# Fitting a minibinder to a Cystobacterineae lipoprotein

A phenylalanine at the end of a helix marks the binding site on this target, a putative lipoprotein from Cystobacterineae. It offers a partner both an aromatic ring and backbone hydrogen bonding, with loops of mixed charged and nonpolar residues nearby.

Target sequence: MPTALSEPVRFPDSYDGSVRTEGAATRALAVAMNDFLPPGRSLKGENPPVARCLSRWETYDISILRATDDLFFIQFSPILARCGLDDSTIMDAGAEYAVDGQGRILAVH

Starting minibinder, 87 residues: SKEVERLRKIVEGIKEEVEDYEDMTGAEKVYTARRLKRKAKEVRKALPDKAEEAEKFEEILKRFLEGEQTKEAAEEVVEALLRILNQ

All structures and outcomes described here are computed predictions, and none rests on a binding measurement.

The binder approaches mainly with its second helix. Near the start of that helix, Gly26 and Ala27 meet the phenylalanine, the target's Phe36. Later turns face the target's loop around Leu43 and Glu46, and another around Ile90 and Asp92. Each mutant makes one substitution in the binder, starting from the best design so far.

## 1. Glycine in place of Asp23

Glycine at position 23, in the first helix, is expected to hurt binding. Asp23 makes a backbone hydrogen bond to the target's Arg41, while the mutant has no reliably predicted binding arrangement. Glycine's flexibility may loosen the approach to the second helix. The starting design stands.

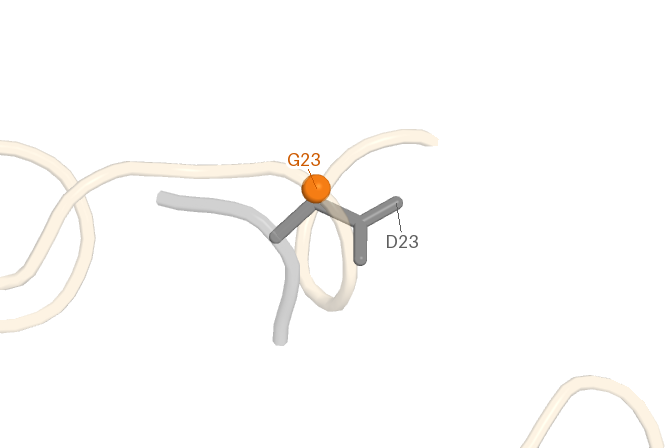
Glycine in place of Asp23, with no target residue near enough to draw; close-ups show old side chains in gray, new ones in orange and target residues in blue. Here and below, any dashes link polar atoms that lie close in one sampled model; the text goes by what most predictions agree on, which may be fewer bonds.

## 2. Tyrosine in place of Arg38

With tyrosine at position 38, in the second helix, predicted binding is improved. Arginine hydrogen-bonds to the target's Thr89 and lies against Ile90, whereas tyrosine finds no consistent partner. The binder's Val30 also shifts from the target's Phe36 and Gly94 to Ala93. These contacts do not explain the gain. Tyr38 is carried forward.

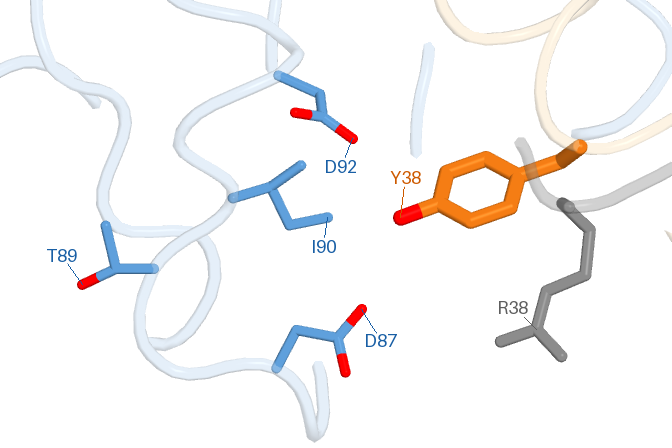
Tyrosine in place of Arg38, beside the target's Asp87, Thr89, Ile90 and Asp92.

## 3. Tryptophan in place of Glu28

Tryptophan at position 28, early in the second helix, is predicted to impair binding severely. Glutamate forms a salt bridge with the target's Arg41 and rests on Leu43; the mutant cannot be placed with confidence. A bulky indole probably fits poorly against this loop, and the substitution is dropped.

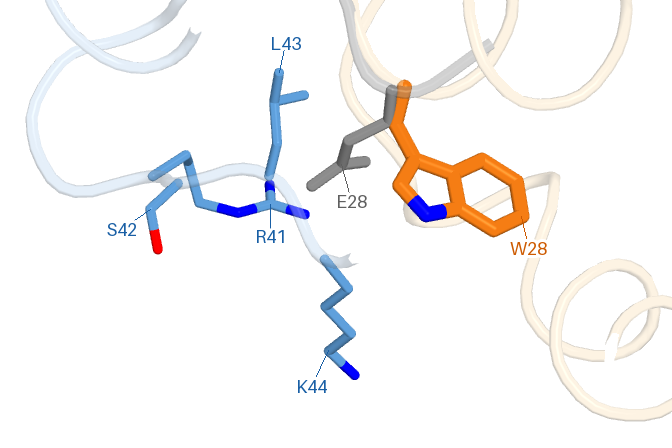
Tryptophan in place of Glu28, with target residues Arg41 to Lys44.

## 4. Valine in place of Arg35

Predicted binding is greatly reduced by valine at position 35. Arginine reaches from the second helix to form a salt bridge with the target's Glu46, and with valine no dependable complex emerges. Loss of reach and charge is a plausible cause, so Arg35 stays.

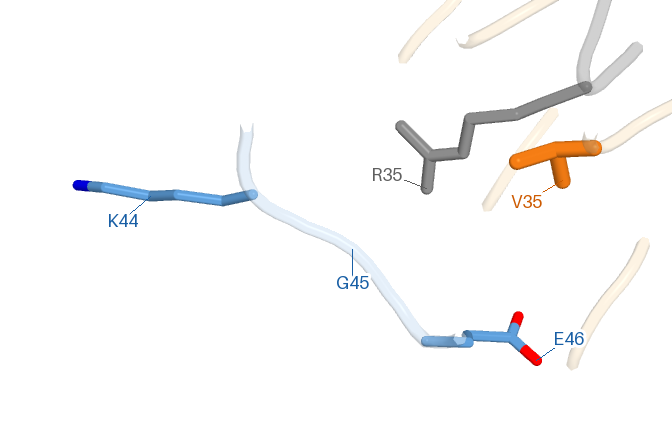
Valine in place of Arg35, near the target's Lys44, Gly45 and Glu46.

## 5. Asparagine in place of Lys39

Asparagine at position 39, one helical turn further along, leaves predicted binding essentially unchanged. Lysine lies against the target's Glu46 and pairs with its charge, while asparagine hydrogen-bonds to the same residue. A positive charge seems unnecessary here, but with nothing gained, Lys39 is retained.

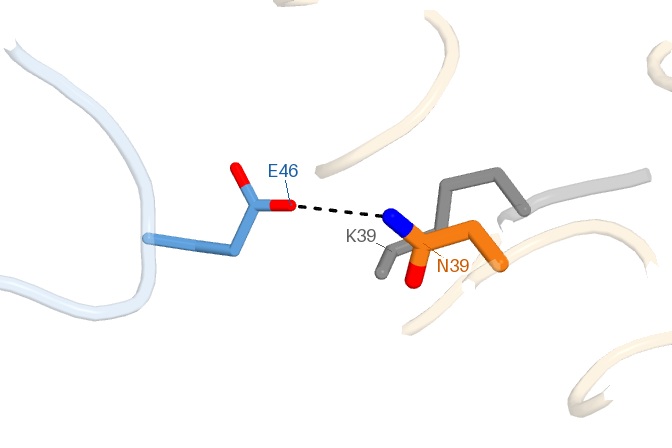
Asparagine in place of Lys39, with the target's Glu46.

## 6. Methionine in place of Lys39

Methionine at the same position is expected neither to help nor to hurt appreciably. The salt bridge to the target's Glu46 disappears, and no lasting contact replaces it. This suggests that position 39 contributes little, perhaps because the binder's Arg35 already serves that glutamate. The best design so far keeps lysine.

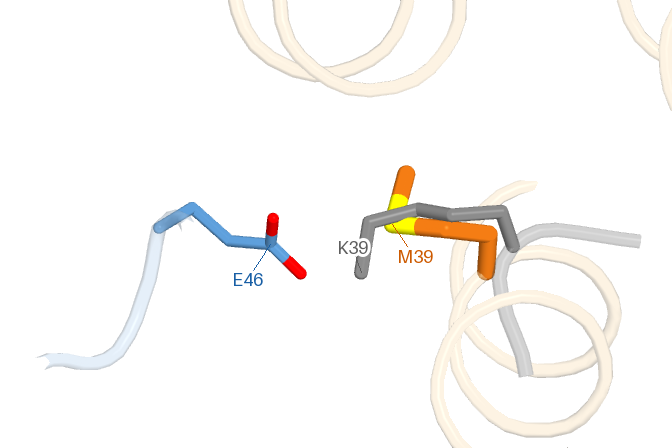
Methionine in place of Lys39, with the target's Glu46.

## 7. Leucine in place of Tyr31

Leucine at position 31, in the second helix, is expected to hurt binding badly. Tyrosine covers a nonpolar patch formed by the target's Leu43, Val50, Ala51 and Leu54, whereas the mutant's placement is uncertain. Hydrophobic character alone appears insufficient, and the ring's length and flat face may matter. Tyr31 remains.

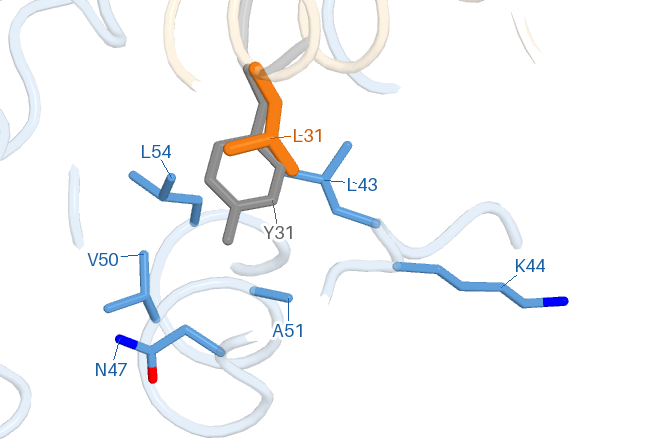
Leucine in place of Tyr31, among target residues including Leu43, Val50, Ala51 and Leu54.

## 8. Isoleucine in place of Arg35

Isoleucine at position 35 is predicted to impair binding sharply. Arginine's salt bridge to the target's Glu46 is no longer possible, and no trustworthy arrangement is found. Like valine, isoleucine is uncharged and branches close to the backbone, so these mutants cannot separate lost charge from unsuitable shape. Arginine is kept.

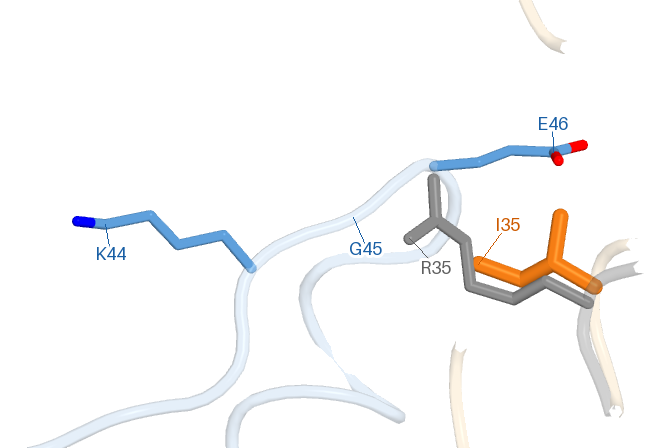
Isoleucine in place of Arg35, near the target's Lys44, Gly45 and Glu46.

## 9. Aspartate in place of Glu28

With aspartate at position 28, predicted binding is reduced. The shorter acid still touches the target's Leu43 but exchanges the Arg41 salt bridge for a hydrogen bond to the Lys44 backbone. Elsewhere, the binder's Thr25 loses its hydrogen bond to the target's Phe36, and other contacts rearrange. Shortening the side chain may pull the binder into a poorer seat. Aspartate is not adopted.

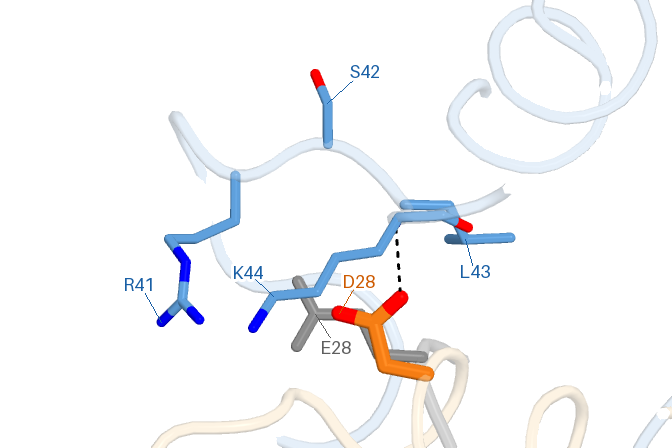
Aspartate in place of Glu28, with target residues Arg41 to Lys44.

## 10. Aspartate in place of Tyr31

Aspartate at position 31 is expected to hurt binding. It keeps none of tyrosine's contacts with the target's Leu43, Val50, Ala51 and Leu54, probably because a short, charged group cannot cover a nonpolar patch. The contacts do not reveal why it costs less than leucine. Tyr31 is again retained.

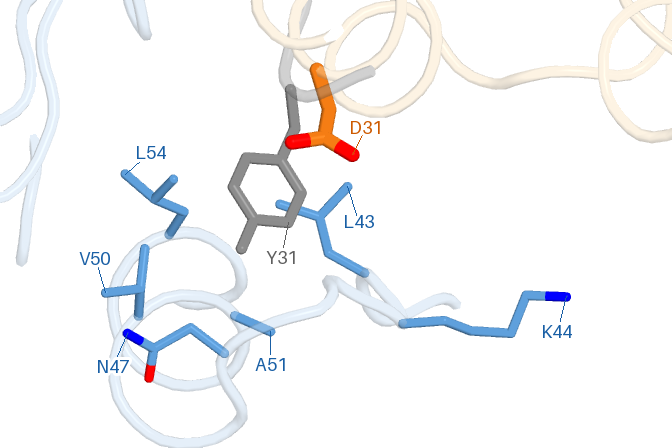
Aspartate in place of Tyr31, among target residues including Leu43, Val50, Ala51 and Leu54.

## 11. Asparagine in place of Ala27

Predicted binding is about the same with asparagine at position 27. Like alanine, it touches the target's Phe36 and bonds to it backbone to backbone. It trades the target's Leu37 for Leu43 and adds a hydrogen bond to the Leu54 backbone, while the binder's Tyr31 loses the target's Val50. Gains and losses may cancel, and Ala27 stays.

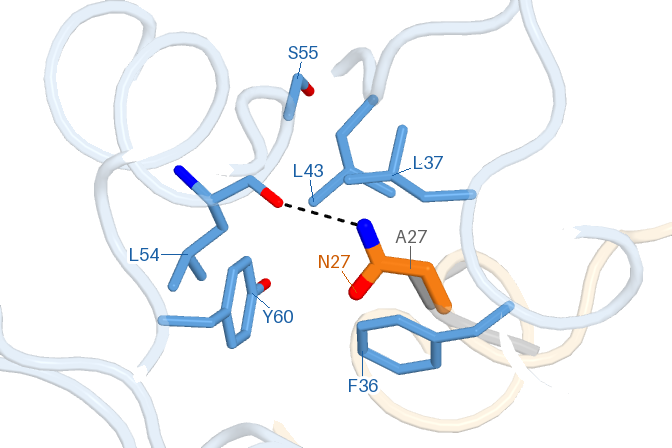
Asparagine in place of Ala27, with target residues including Phe36, Leu37, Leu43 and Leu54.

## 12. Methionine in place of Ala27

Methionine at position 27 is predicted to impair binding greatly. Alanine sits against the target's Phe36 and Leu37, but the mutant yields no convincing complex. Since asparagine is tolerated, there seems to be some room, though perhaps too little for methionine's longer chain. The substitution is discarded.

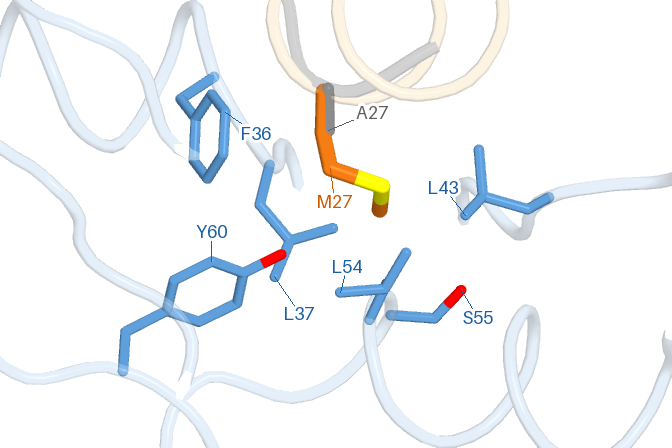
Methionine in place of Ala27, with target residues including Phe36, Leu37, Leu43 and Leu54.

## 13. Lysine in place of Arg34

Lysine at position 34, in the second helix, leaves predicted binding practically unchanged. In the best design so far, arginine simply rests against the target's Asp92. Lysine adds a salt bridge to Asp92, a hydrogen bond to its backbone and contact with neighbouring Ala93. The new polar interactions may only repay the cost of displacing water. Arg34 is kept.

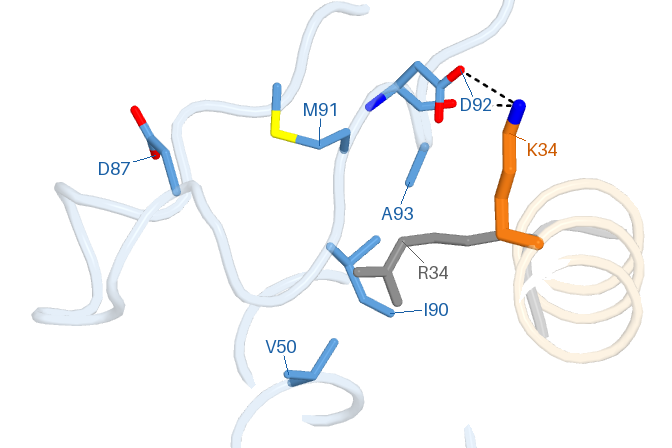
Lysine in place of Arg34, near target residues including Ile90, Met91, Asp92 and Ala93.

## 14. Phenylalanine in place of Val30

Phenylalanine at position 30, in the second helix, is expected to help binding. Valine touches only the target's Ala93, whereas the ring reaches Phe36, Pro78, Met91, Gly94 and Ala95. It probably buries a broad, largely nonpolar surface that valine is too small to cover. Phe30 joins Tyr38 in the best design so far.

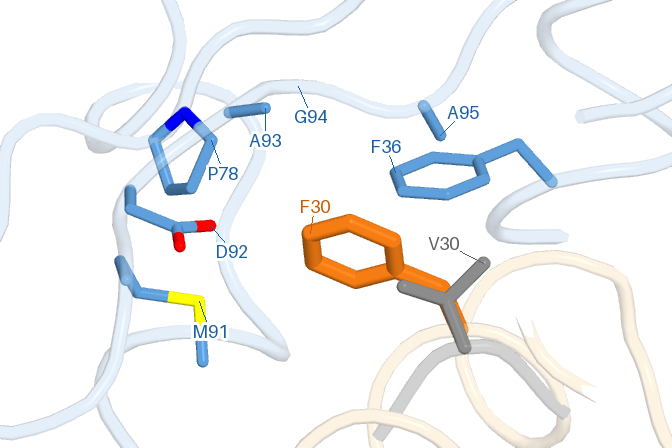
Phenylalanine in place of Val30, with the target's Phe36, Pro78 and Met91 to Ala95.

## 15. Proline in place of Gly26

Predicted binding is strongly reduced with proline at position 26, at the start of the second helix. Glycine's backbone hydrogen bond to the target's Asp35 gives way to contacts with Phe36 and Val108, and the binder's Thr25 and Phe30 both lose the target's Phe36. Proline lacks an amide hydrogen and adds a ring, which probably obstructs the close meeting of backbones. Gly26 stays.

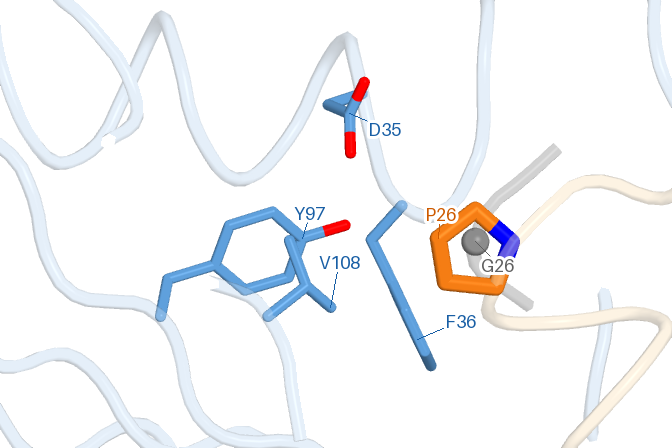
Proline in place of Gly26, beside the target's Asp35, Phe36, Tyr97 and Val108.

## 16. Phenylalanine in place of Glu28

Phenylalanine at position 28 is expected to hurt binding severely. The ring lies against the target's Leu43 and Lys44, with no salt bridge to Arg41. The binder's Phe30 loses the target's Phe36, and its Tyr31 loses the target's Leu43 and Ala51. As with tryptophan, bulk is the likely problem, here apparently unseating the neighbouring rings. The mutant is set aside.

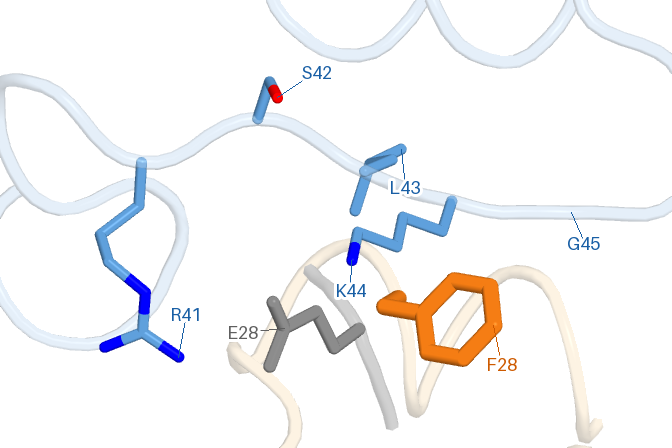
Phenylalanine in place of Glu28, with target residues Arg41 to Gly45.

## 17. Glutamine in place of Glu28

Glutamine at position 28 is predicted to improve binding. It gives up the salt bridge to the target's Arg41, stays against Leu43 and hydrogen-bonds to the Lys44 backbone. The binder's Arg35 also bonds to that backbone, and its Tyr31 gains the target's Met91. Aspartate makes a similar exchange with a poorer result, so the advantage may lie in combining glutamate's length with a neutral amide that can donate hydrogen bonds. Gln28 is carried forward.

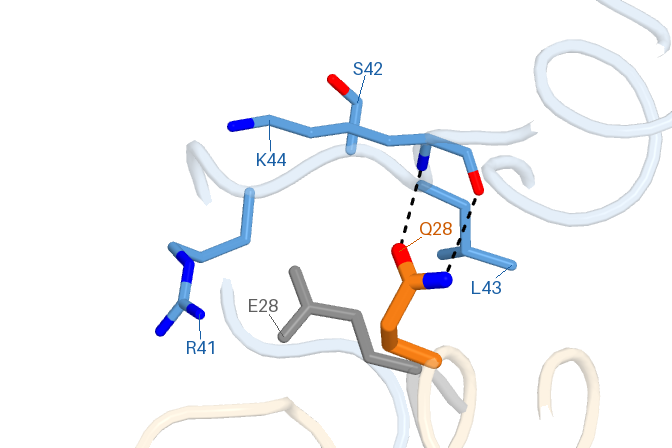
Glutamine in place of Glu28, with target residues Arg41 to Lys44.

## The resulting design

The best design overall is mutant 17, which carries glutamine in place of Glu28, phenylalanine in place of Val30 and tyrosine in place of Arg38. Its predicted binding is greatly improved over the start, and its interface is modelled with confidence.

Final sequence: SKEVERLRKIVEGIKEEVEDYEDMTGAQKFYTARRLKYKAKEVRKALPDKAEEAEKFEEILKRFLEGEQTKEAAEEVVEALLRILNQ

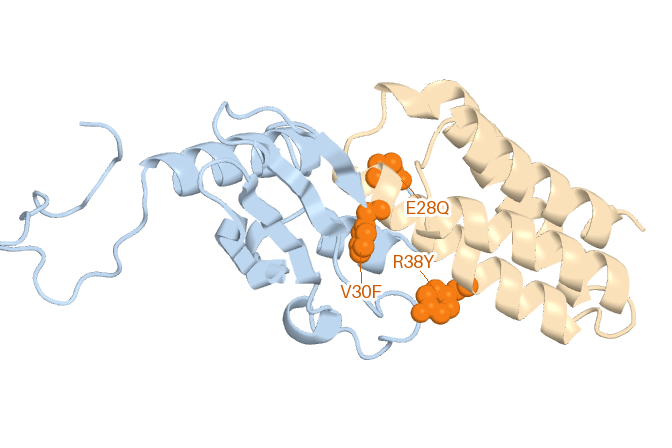
The whole final complex, with the target in pale blue, the binder in pale orange and the substituted side chains Gln28, Phe30 and Tyr38 as orange spheres.

## What this target wants from a binder

The predictions favor a helix whose first turn meets the backbone of the target's Asp35 and Phe36, with glycine at binder position 26 and a compact residue, alanine or asparagine, at 27. Two aromatic side chains supply much of the nonpolar contact: Phe30 over the target's Phe36, Pro78 and Met91, and Tyr31 over the target's Leu43, Val50, Ala51 and Leu54.

Along the target's loop from Leu43 to Glu46, they favor glutamine at binder position 28 and arginine at 35. Tyrosine is preferred to arginine at 38 for unclear reasons, although it touches the target's Ile90 in the final complex. Position 34 accepts either arginine or lysine, and position 39 can do without its charge.

The predictions argue against glycine at 23, proline at 26, methionine at 27, aromatic rings or aspartate at 28, leucine or aspartate at 31, and valine or isoleucine at 35.